User: What is the target?

Model: It is a protein from a Chloroflexota bacterium, annotated as containing the N-terminal domain of an ATP-dependent DNA ligase. The sequence may cover just one domain.

User: The starting binder is a 74-residue miniprotein. Where does it sit?

Target: MEALARTGEAIRATSSKLLKTRLLGEYFAGLDDETLPLAAVFFTARPFADRDQRKLNLGYAVIRNAVCELAGVDEDALGESYMRHSDVGDVIEEVLEGRTHPRPTSLRDVHATFIRIYEQRTVKKKTEALRELLDRLTPREAKYVGKILTGDLRIGLRAGLVEDCAPGVEPCARPSFA

Starting binder: QLSEEEKEEEFEQEEEIMRDEFEAGAKIALAIVSEEGDDDDDDEEAKEEAIRLVALLLARMIRHIRRKIAELFQ

This is the structural model for those sequences.
């Protein structure tokens, strides 16, 4: 998860289309065959590929509650941070600083946790599973999990697109190659 | 040993993963090259780099298919 978050930050830090594409290509080229498909899907700001059929359907409240519980802060503190950032990922990184117990976490571990969250039957249990994941991540890694779960990376890979596209609406023009 | 049905199911799962990998890479490449460009030279190089990224994903997908065929059909 660390390398994905580092790559996302590097892409966000440049306005060059060429450098963004090169950074992404270099990251993908270094991945093994099991990790590459997960990384590609996560960079589309989704926990699962379209063909997976599984949907997490996490509301903002689940993400908010997991972050508040882990950081030991209330909703007012998150609201103040959100007024400064207006980006859920940046809020997550800010409030979790010094509040997690990071350990090496692979994209396969993150994906397995997304499956576990899908399998939970209650909002409370989904919140607990998400909190447990975030606790084993650095604040930067947790930022990118938050971006994946909310469907918005905000790293300049969709510049020129109107924000009118509804979240969760699938593209109508999907390439179909035999 | 796997049955023929189990081999077909495993191959279909691998094909689905490879297809999703290619689709995700294509979406990223399209997002980059469809960005409003102020510099024609940078846009052309970015398009070439996006094509290289798609070619990388295709090569990885072909490698996965060959490996899976070798595993299932010896």
């Amino acid at each position: 998860m660390e390398a994905l978050a580092r790559t996302g930050e590097a892409i966000r830090a440049t306005s060059s289309k060429l450098l963004k594409t090169r950074l992404l290509g270099e990251y993908f080229a270094g991945l093994d065959d099991e990790t590459l498909p997960l990384a590609a899907v996560f960079f589309t700001a989704r926990p699962f590929a379209d063909r997976d059929q599984r949907k997490l359907n996490l509301g903002y409240a689940v993400i908010r509650n997991a972050v508040c519980e882990l950081a030991g802060v209330d909703e007012d503190a998150l609201g103040e941070s959100y007024m400064r950032h207006s980006d859920v990922g940046d809020v997550i990184e800010e409030v979790l600083e010094g509040r997690t117990h990071p350990r090496p976490t692979s994209l396969r571990d993150v994906h397995a946790t997304f499956i576990r969250i899908y399998e939970q039957r209650t909002v409370k249990k989904k919140t607990e599973a998400l909190r447990e994941l975030l606790d084993r991540l650095t604040p930067r890694e947790a930022k990118y999990v938050g971006k994946i779960l909310t469907g918005d990376l905000r790293i300049g890979l969709r510049a020129g697109l109107v924000e009118d596209c509804a979240p969760g609406v699938e593209p109508c023009a999907r390439p179909s190659f035999a | 040993q796997l049955s023929e049905e189990e081999k077909e199911e495993e191959f279909e799962q691998e094909e689905e993963i490879m297809r999703d990998e290619f689709e995700a890479g294509a979406k990223i490449a399209l997002a980059i090259v469809s960005e409003e460009g102020d510099d024609d030279d940078d846009d052309e190089e970015a398009k070439e780099e996006a094509i290289r990224l798609v070619a990388l994903l295709l090569a990885r997908m072909i490698r996965h298919i060959r490996r899976k065929i070798a595993e299932l059909f010896q």

Model: Its two helices lie across a mostly helical target surface. The target's L24, F28, L36, P37 and V41 form a nonpolar patch, bordered by its charged K17, D33 and R51. Every structure and outcome here is computed, with no binding measurements behind it.

User: Would changing R to E at position 52 be a step backward for this binder?

Model: Yes, predicted binding worsens, and the design has no reliable placement on the target. The binder's R52, in helix 2, has no steady target contact, so contacts don't explain this. Reversing its charge may unsettle an already acidic binder.

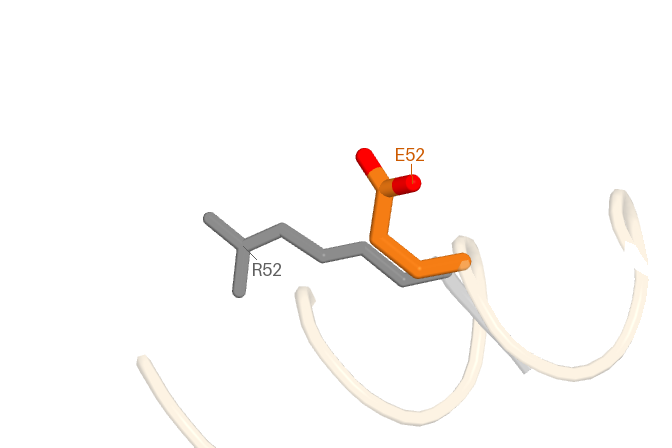
R to E at binder position 52, with no target residue near enough to draw; close-ups show old side chains in gray, new ones in orange and target residues in blue. Dashes in these pictures mark polar contacts in a single prediction; some don't hold up in repeat predictions, and the text doesn't count them.

User: Tell me if E to A at position 49 compromises predicted binding.

Model: Yes, it is compromised, and the modelled arrangement becomes uncertain. From helix 2, the binder's E49 rests against the target's L18, T21 and R22. Alanine is probably too short to cover that surface.

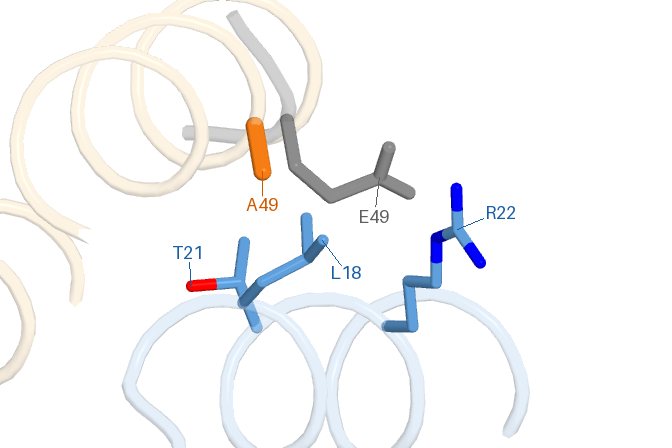
E to A at binder position 49, beside the target's L18, T21 and R22.

User: Do I to D at position 32 and H to Q at 64 reduce predicted affinity?

Model: Yes, it seems to decrease, with no convincing complex. In the baseline, the binder's I32 in helix 1 meets the target's K17 and L157, while its H64 in helix 2 touches the target's D33. Aspartate would put charge where hydrocarbon packed, but either change could be responsible.

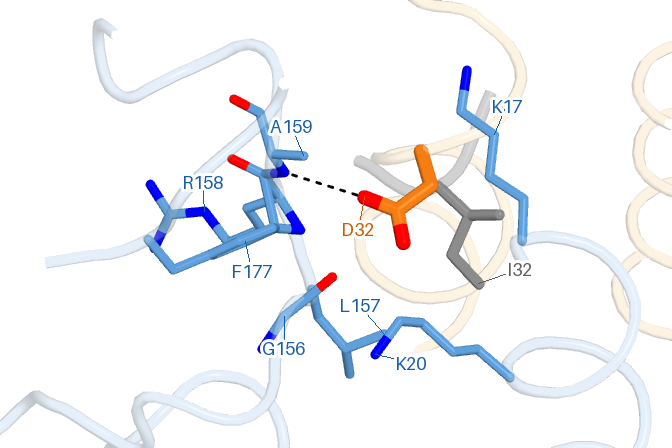
I to D at binder position 32, near the target's K17, K20 and L157.

User: Would R to Y at 19, A to V at 31, I to H at 32 and D to A at 42 be a step backward?

Model: Yes, binding is expected to worsen, and the binder's placement is unclear. Of the replaced residues, only I32 has substantial target contact. Polar histidine may suit the target's L157 poorly, though the changes aren't tested separately. The starting design remains the baseline.

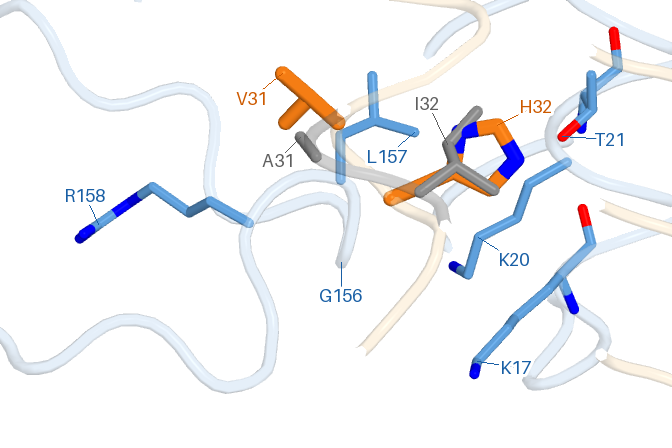
I to H at binder position 32 and A to V at 31, laid onto the earlier design's pose near the target's K17, L157 and R158.

User: Tell me if E to D at 16, D to S at 20, E to Q at 21 and S to N at 34 compromise predicted binding.

Model: They don't; they strengthen it greatly, and this becomes the baseline. All lie in helix 1. The binder's D20 rested against the target's A49 and R51, whereas S20 hydrogen-bonds to the backbone of the target's D50 and R51. The binder's D16 keeps the salt bridge to that arginine, and its E23 gains one.

The binder's Q21 keeps the target's P37 and adds V41, while position 34 still has no steady contact. Shedding charge beside the target's acidic loop and nonpolar patch plausibly helps, but credit belongs to the whole set.

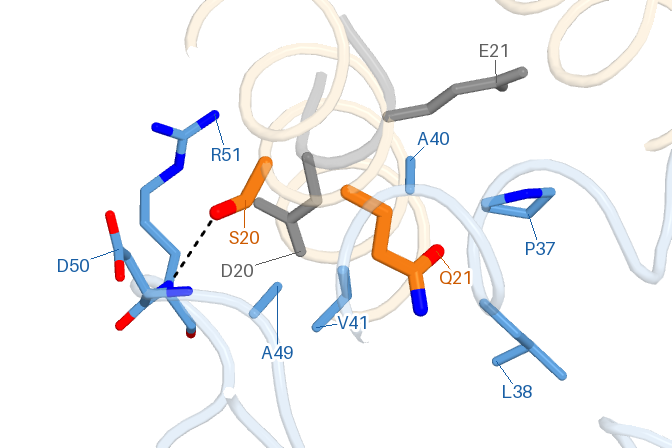
D to S at binder position 20 and E to Q at 21, with the target's P37, V41, D50 and R51.

User: Does L to W at position 53 reduce predicted affinity?

Model: Yes, it seems to fall sharply, and no dependable fit emerges. The binder's L53, in helix 2, lies against the target helix around G25. Glycine leaves a shallow hollow that accommodates leucine but probably not tryptophan's large rings.

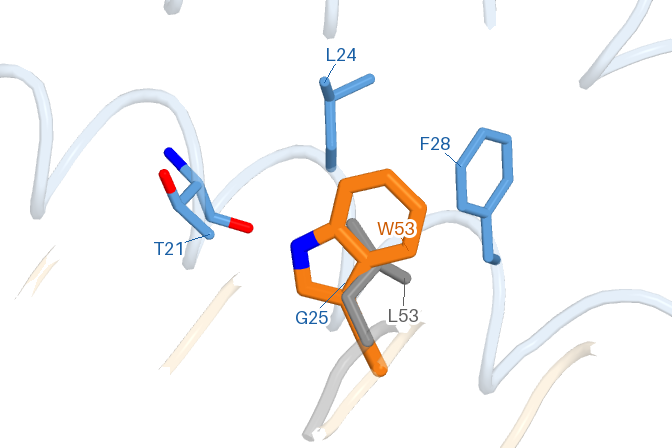
L to W at binder position 53, facing the target's T21, L24, G25 and F28.

User: Would D to E at 16 and E to A at 35 be a step backward?

Model: Yes, modelled binding worsens. The binder's E16 still bridges to the target's R51, and its loop residue A35 keeps the backbone hydrogen bond to the target's K17, which needs no particular side chain. The binder's V33 even adds another, so the contacts leave this loss unexplained.

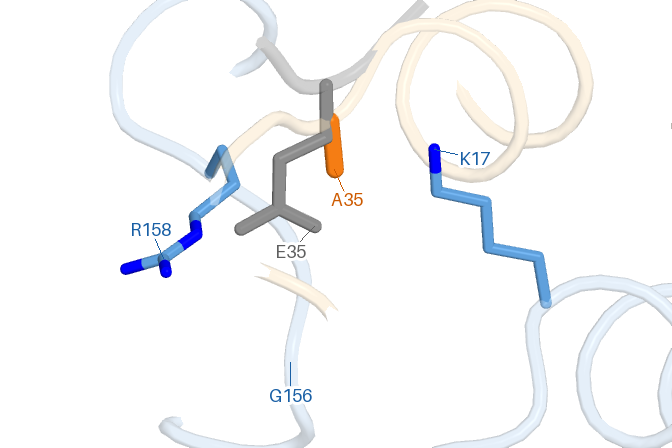
E to A at binder position 35, near the target's K17, G156 and R158.

User: Tell me if A to L at position 29 compromises predicted binding.

Model: It doesn't; it strengthens it, and the leucine joins the baseline. The binder's A29, in helix 1, had no steady target contact, but L29 reaches the target's L24. Nearby, the binder's L53 trades that same residue for the target's T21. The longer nonpolar side chain probably fills spare room between the proteins.

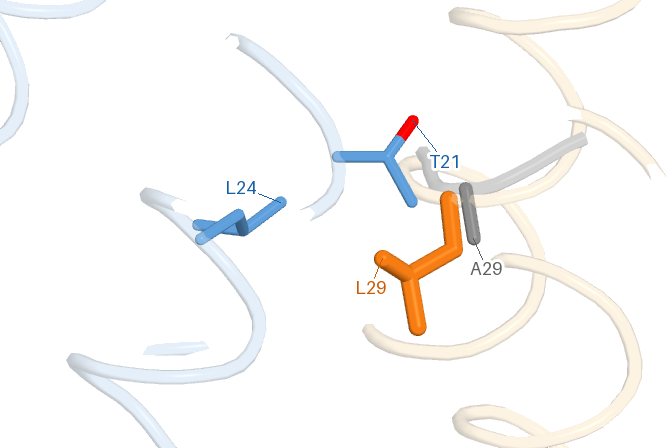
A to L at binder position 29, beside the target's T21 and L24.

User: Do I to K at 32 and H to N at 64 reduce predicted affinity?

Model: Yes, it seems to drop steeply. The binder's I32 touched the target's K17, K20 and L157, but its K32 keeps only K20, and positive charge may be unwelcome among those lysines. The binder's N64 gains a hydrogen bond to the target's D33 backbone, while its D16 loses the salt bridge to the target's R51. Neither change can be blamed alone.

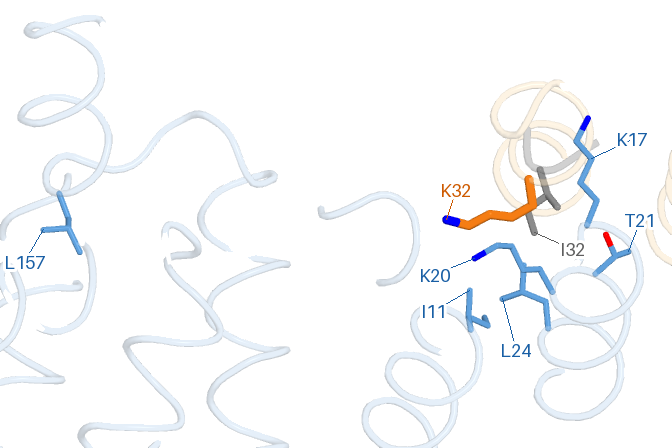
I to K at binder position 32, among the target's K17, K20 and L157.

User: Would S to F at position 20 be a step backward?

Model: Yes, predicted binding worsens greatly, and the complex is no longer well defined. The binder's S20 hydrogen-bonds to the backbone of the target's D50 and R51. Phenylalanine lacks the hydroxyl and probably crowds that loop.

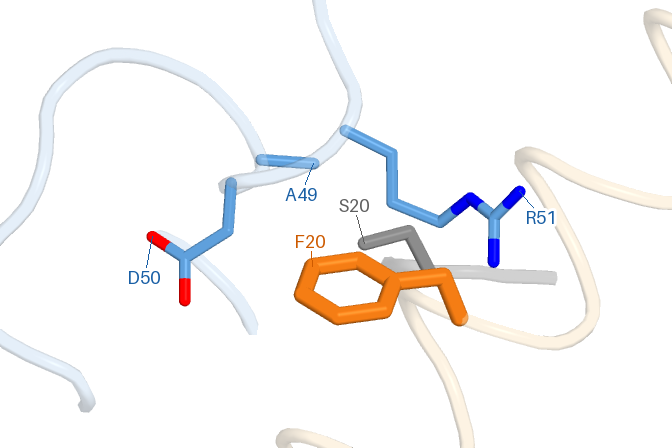
S to F at binder position 20, against the target's A49, D50 and R51.

User: Tell me if R to H at 19, K to F at 27, A to I at 31 and D to K at 40 compromise predicted binding.

Model: Yes, severely. The binder's K27 formed a salt bridge with the target's D50, whereas F27 leans on the target's V162. The binder's I31 settles against the target's L161, but its H19 has no steady contact, and its loop position 40 loses a hydrogen bond with the target's K17. The added nonpolar contacts may not repay the lost polar ones.

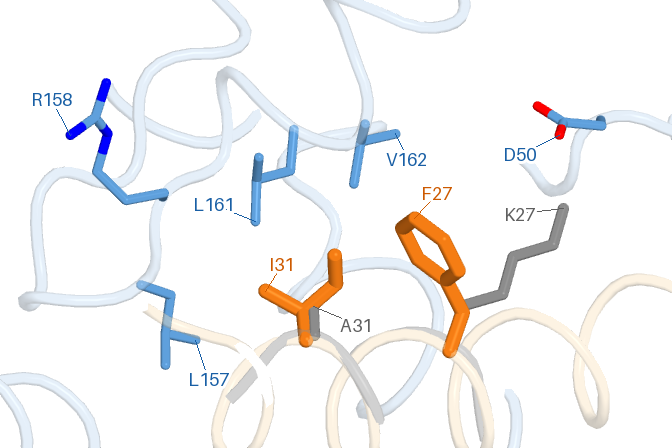
A to I at binder position 31 and K to F at 27, with the target's D50, L161 and V162.

User: Do I to V at 28 and L to I at 53 reduce predicted affinity?

Model: Yes, it seems to decrease. In helix 1, the binder's I28 touched the target's L24 and L157; V28 keeps L24 but exchanges L157 for F43 and T44. The binder's I53 meets the target's T21 and G25 as leucine did. Valine may fill its space less well, but the contacts offer no clear cause.

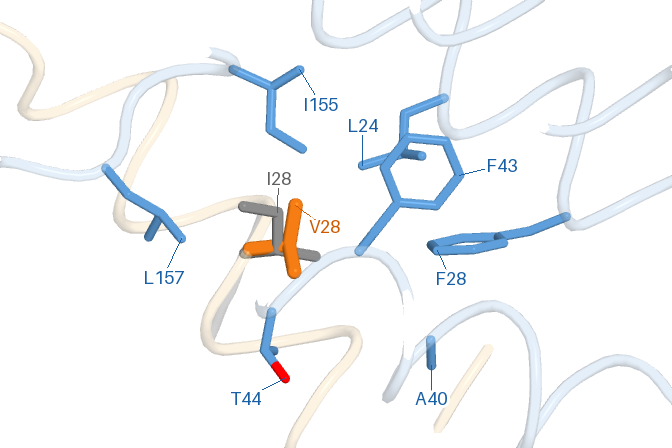
I to V at binder position 28, near the target's L24, F43, T44 and L157.

User: Would Q to P at 21, E to K at 49, A to E at 50 and L to R at 57 be a step backward?

Model: Yes, a large one in the prediction, with no trustworthy arrangement. Proline could kink helix 1 where it meets the target's P37 and V41. Lysine would bring like charge toward the target's R22, and arginine replaces nonpolar contact with its L36. The binder's A50 only grazed the target's T21. Any of these changes might contribute.

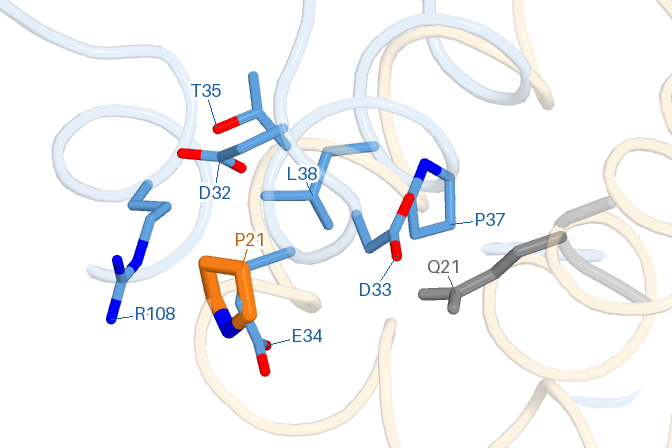
Q to P at binder position 21, laid onto the earlier design's pose near the target's P37 and L38.

User: Tell me if A to L at position 24 compromises predicted binding.

Model: Yes, badly. The binder's A24, in helix 1, sits against the target's V41, and leucine also reaches the target's T44 and A49. However, the binder's S20 loses its hydrogen bonds to the target's D50 and R51. The extra bulk probably pries the helix away from that loop.

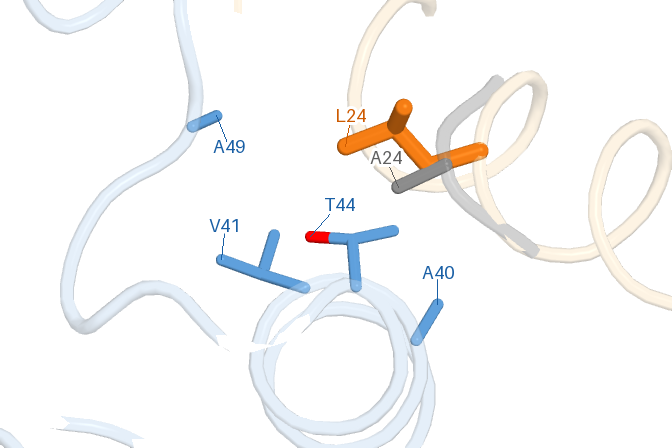
A to L at binder position 24, beside the target's V41, T44 and A49.

User: Do E to Q at 23, V to Q at 33, D to Q at 43 and R to F at 60 reduce predicted affinity?

Model: Yes, it seems to plunge, leaving the binder's placement in doubt. The binder's E23 paired with the target's R51. Its R60, in helix 2, paired with the target's D33 and hydrogen-bonded to the target's backbone at F28 and L31. The replacements cannot form those salt bridges, a plausible cause since binder positions 33 and 43 made only glancing contact.

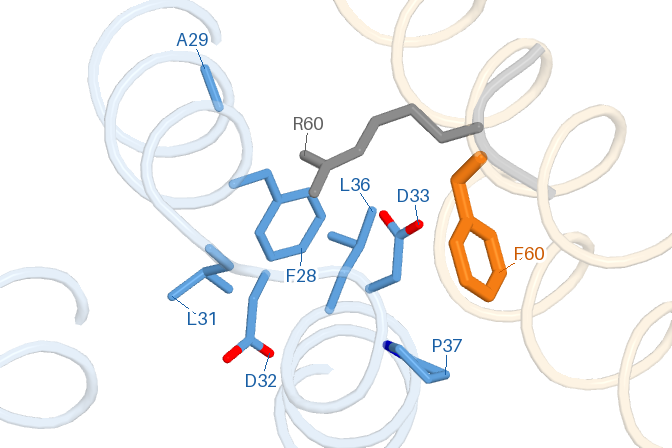
R to F at binder position 60, near the target's F28, L31, D33 and L36.

User: Would F to Y at 22 and L to I at 53 be a step backward?

Model: No, a predicted step forward, and both enter the baseline. In helix 1, the binder's Y22 lies on the target's L36 and P37 as phenylalanine did, and its I53 still meets the target's T21 and G25. The binder's H64 gains a hydrogen bond to the target's D33 backbone, while its R60 loses one to the target's F28.

These small shifts don't clearly explain the gain. Since I53 also appeared in a design that fared worse, its own contribution is uncertain.

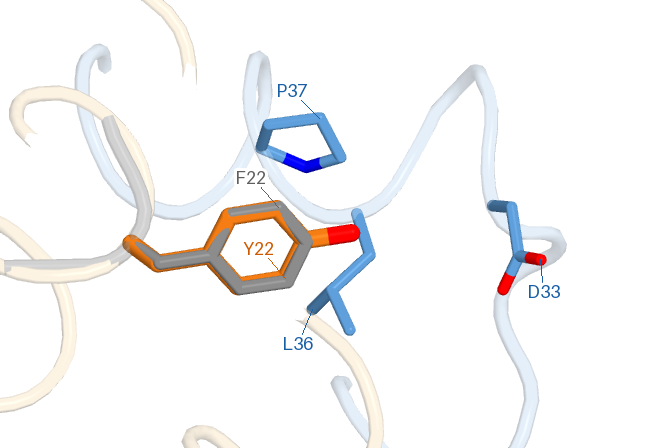
F to Y at binder position 22, with the target's D33, L36 and P37.

User: Tell me if V to W at 33 and H to K at 64 compromise predicted binding.

Model: Yes, heavily. The binder's W33, like valine, only brushes the target's K17. Its K64 keeps the hydrogen bond to the target's D33, stops packing against it, and adds a salt bridge to the target's E34. The binder's E49 loses the target's L18. Tryptophan's bulk may disturb the fit, but the contacts don't settle it.

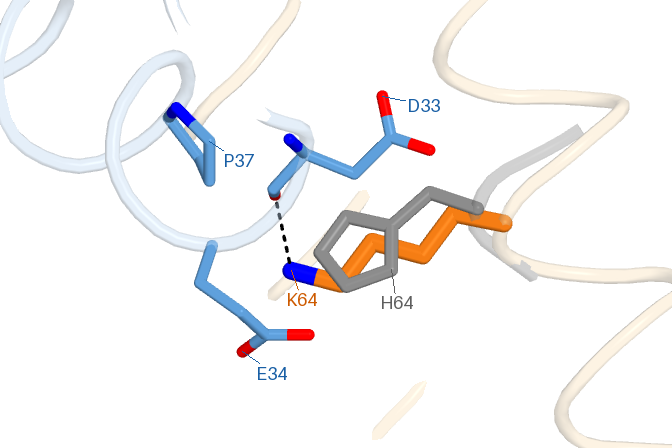
H to K at binder position 64, near the target's D33, E34 and P37.

User: Which design is best overall?

Model: The one carrying D16, S20, Q21, Y22, L29, N34 and I53. It is predicted to bind far better than the start, with a confidently modelled interface.

Final binder: QLSEEEKEEEFEQEEDIMRSQYEAGAKILLAIVNEEGDDDDDDEEAKEEAIRIVALLLARMIRHIRRKIAELFQ

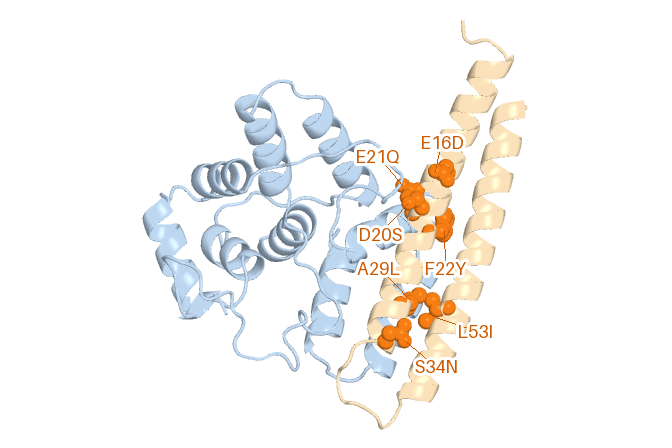
The final complex, with the target pale blue, the binder pale orange and side chains that differ from the start as orange spheres.

User: What does this target want from a binder?

Model: The predictions favor a closely fitted nonpolar center. That means leucine at binder position 29 against the target's L24, leucine or isoleucine at 53 over its G25, and small alanine at 24 against its V41. The binder's Y22, I28, I32 and L57 extend that surface, with Q21 alongside and the long E49 lying across the target's L18, T21 and R22.

Around the edge, they favor matched polar groups. The binder's small S20 meets the target's loop backbone, its D16 and E23 pair with the target's R51, and its K27 with the target's D50. The binder's R60, H64, R63 and R67 gather around the target's D33. Many of these preferences rest on grouped changes or modelled contacts alone.

The predictions most clearly disfavor bulky replacements at binder positions 20, 24 and 53, alanine at 49 and glutamate at 52. Polar or charged residues at 32 also look risky, though they never appear alone.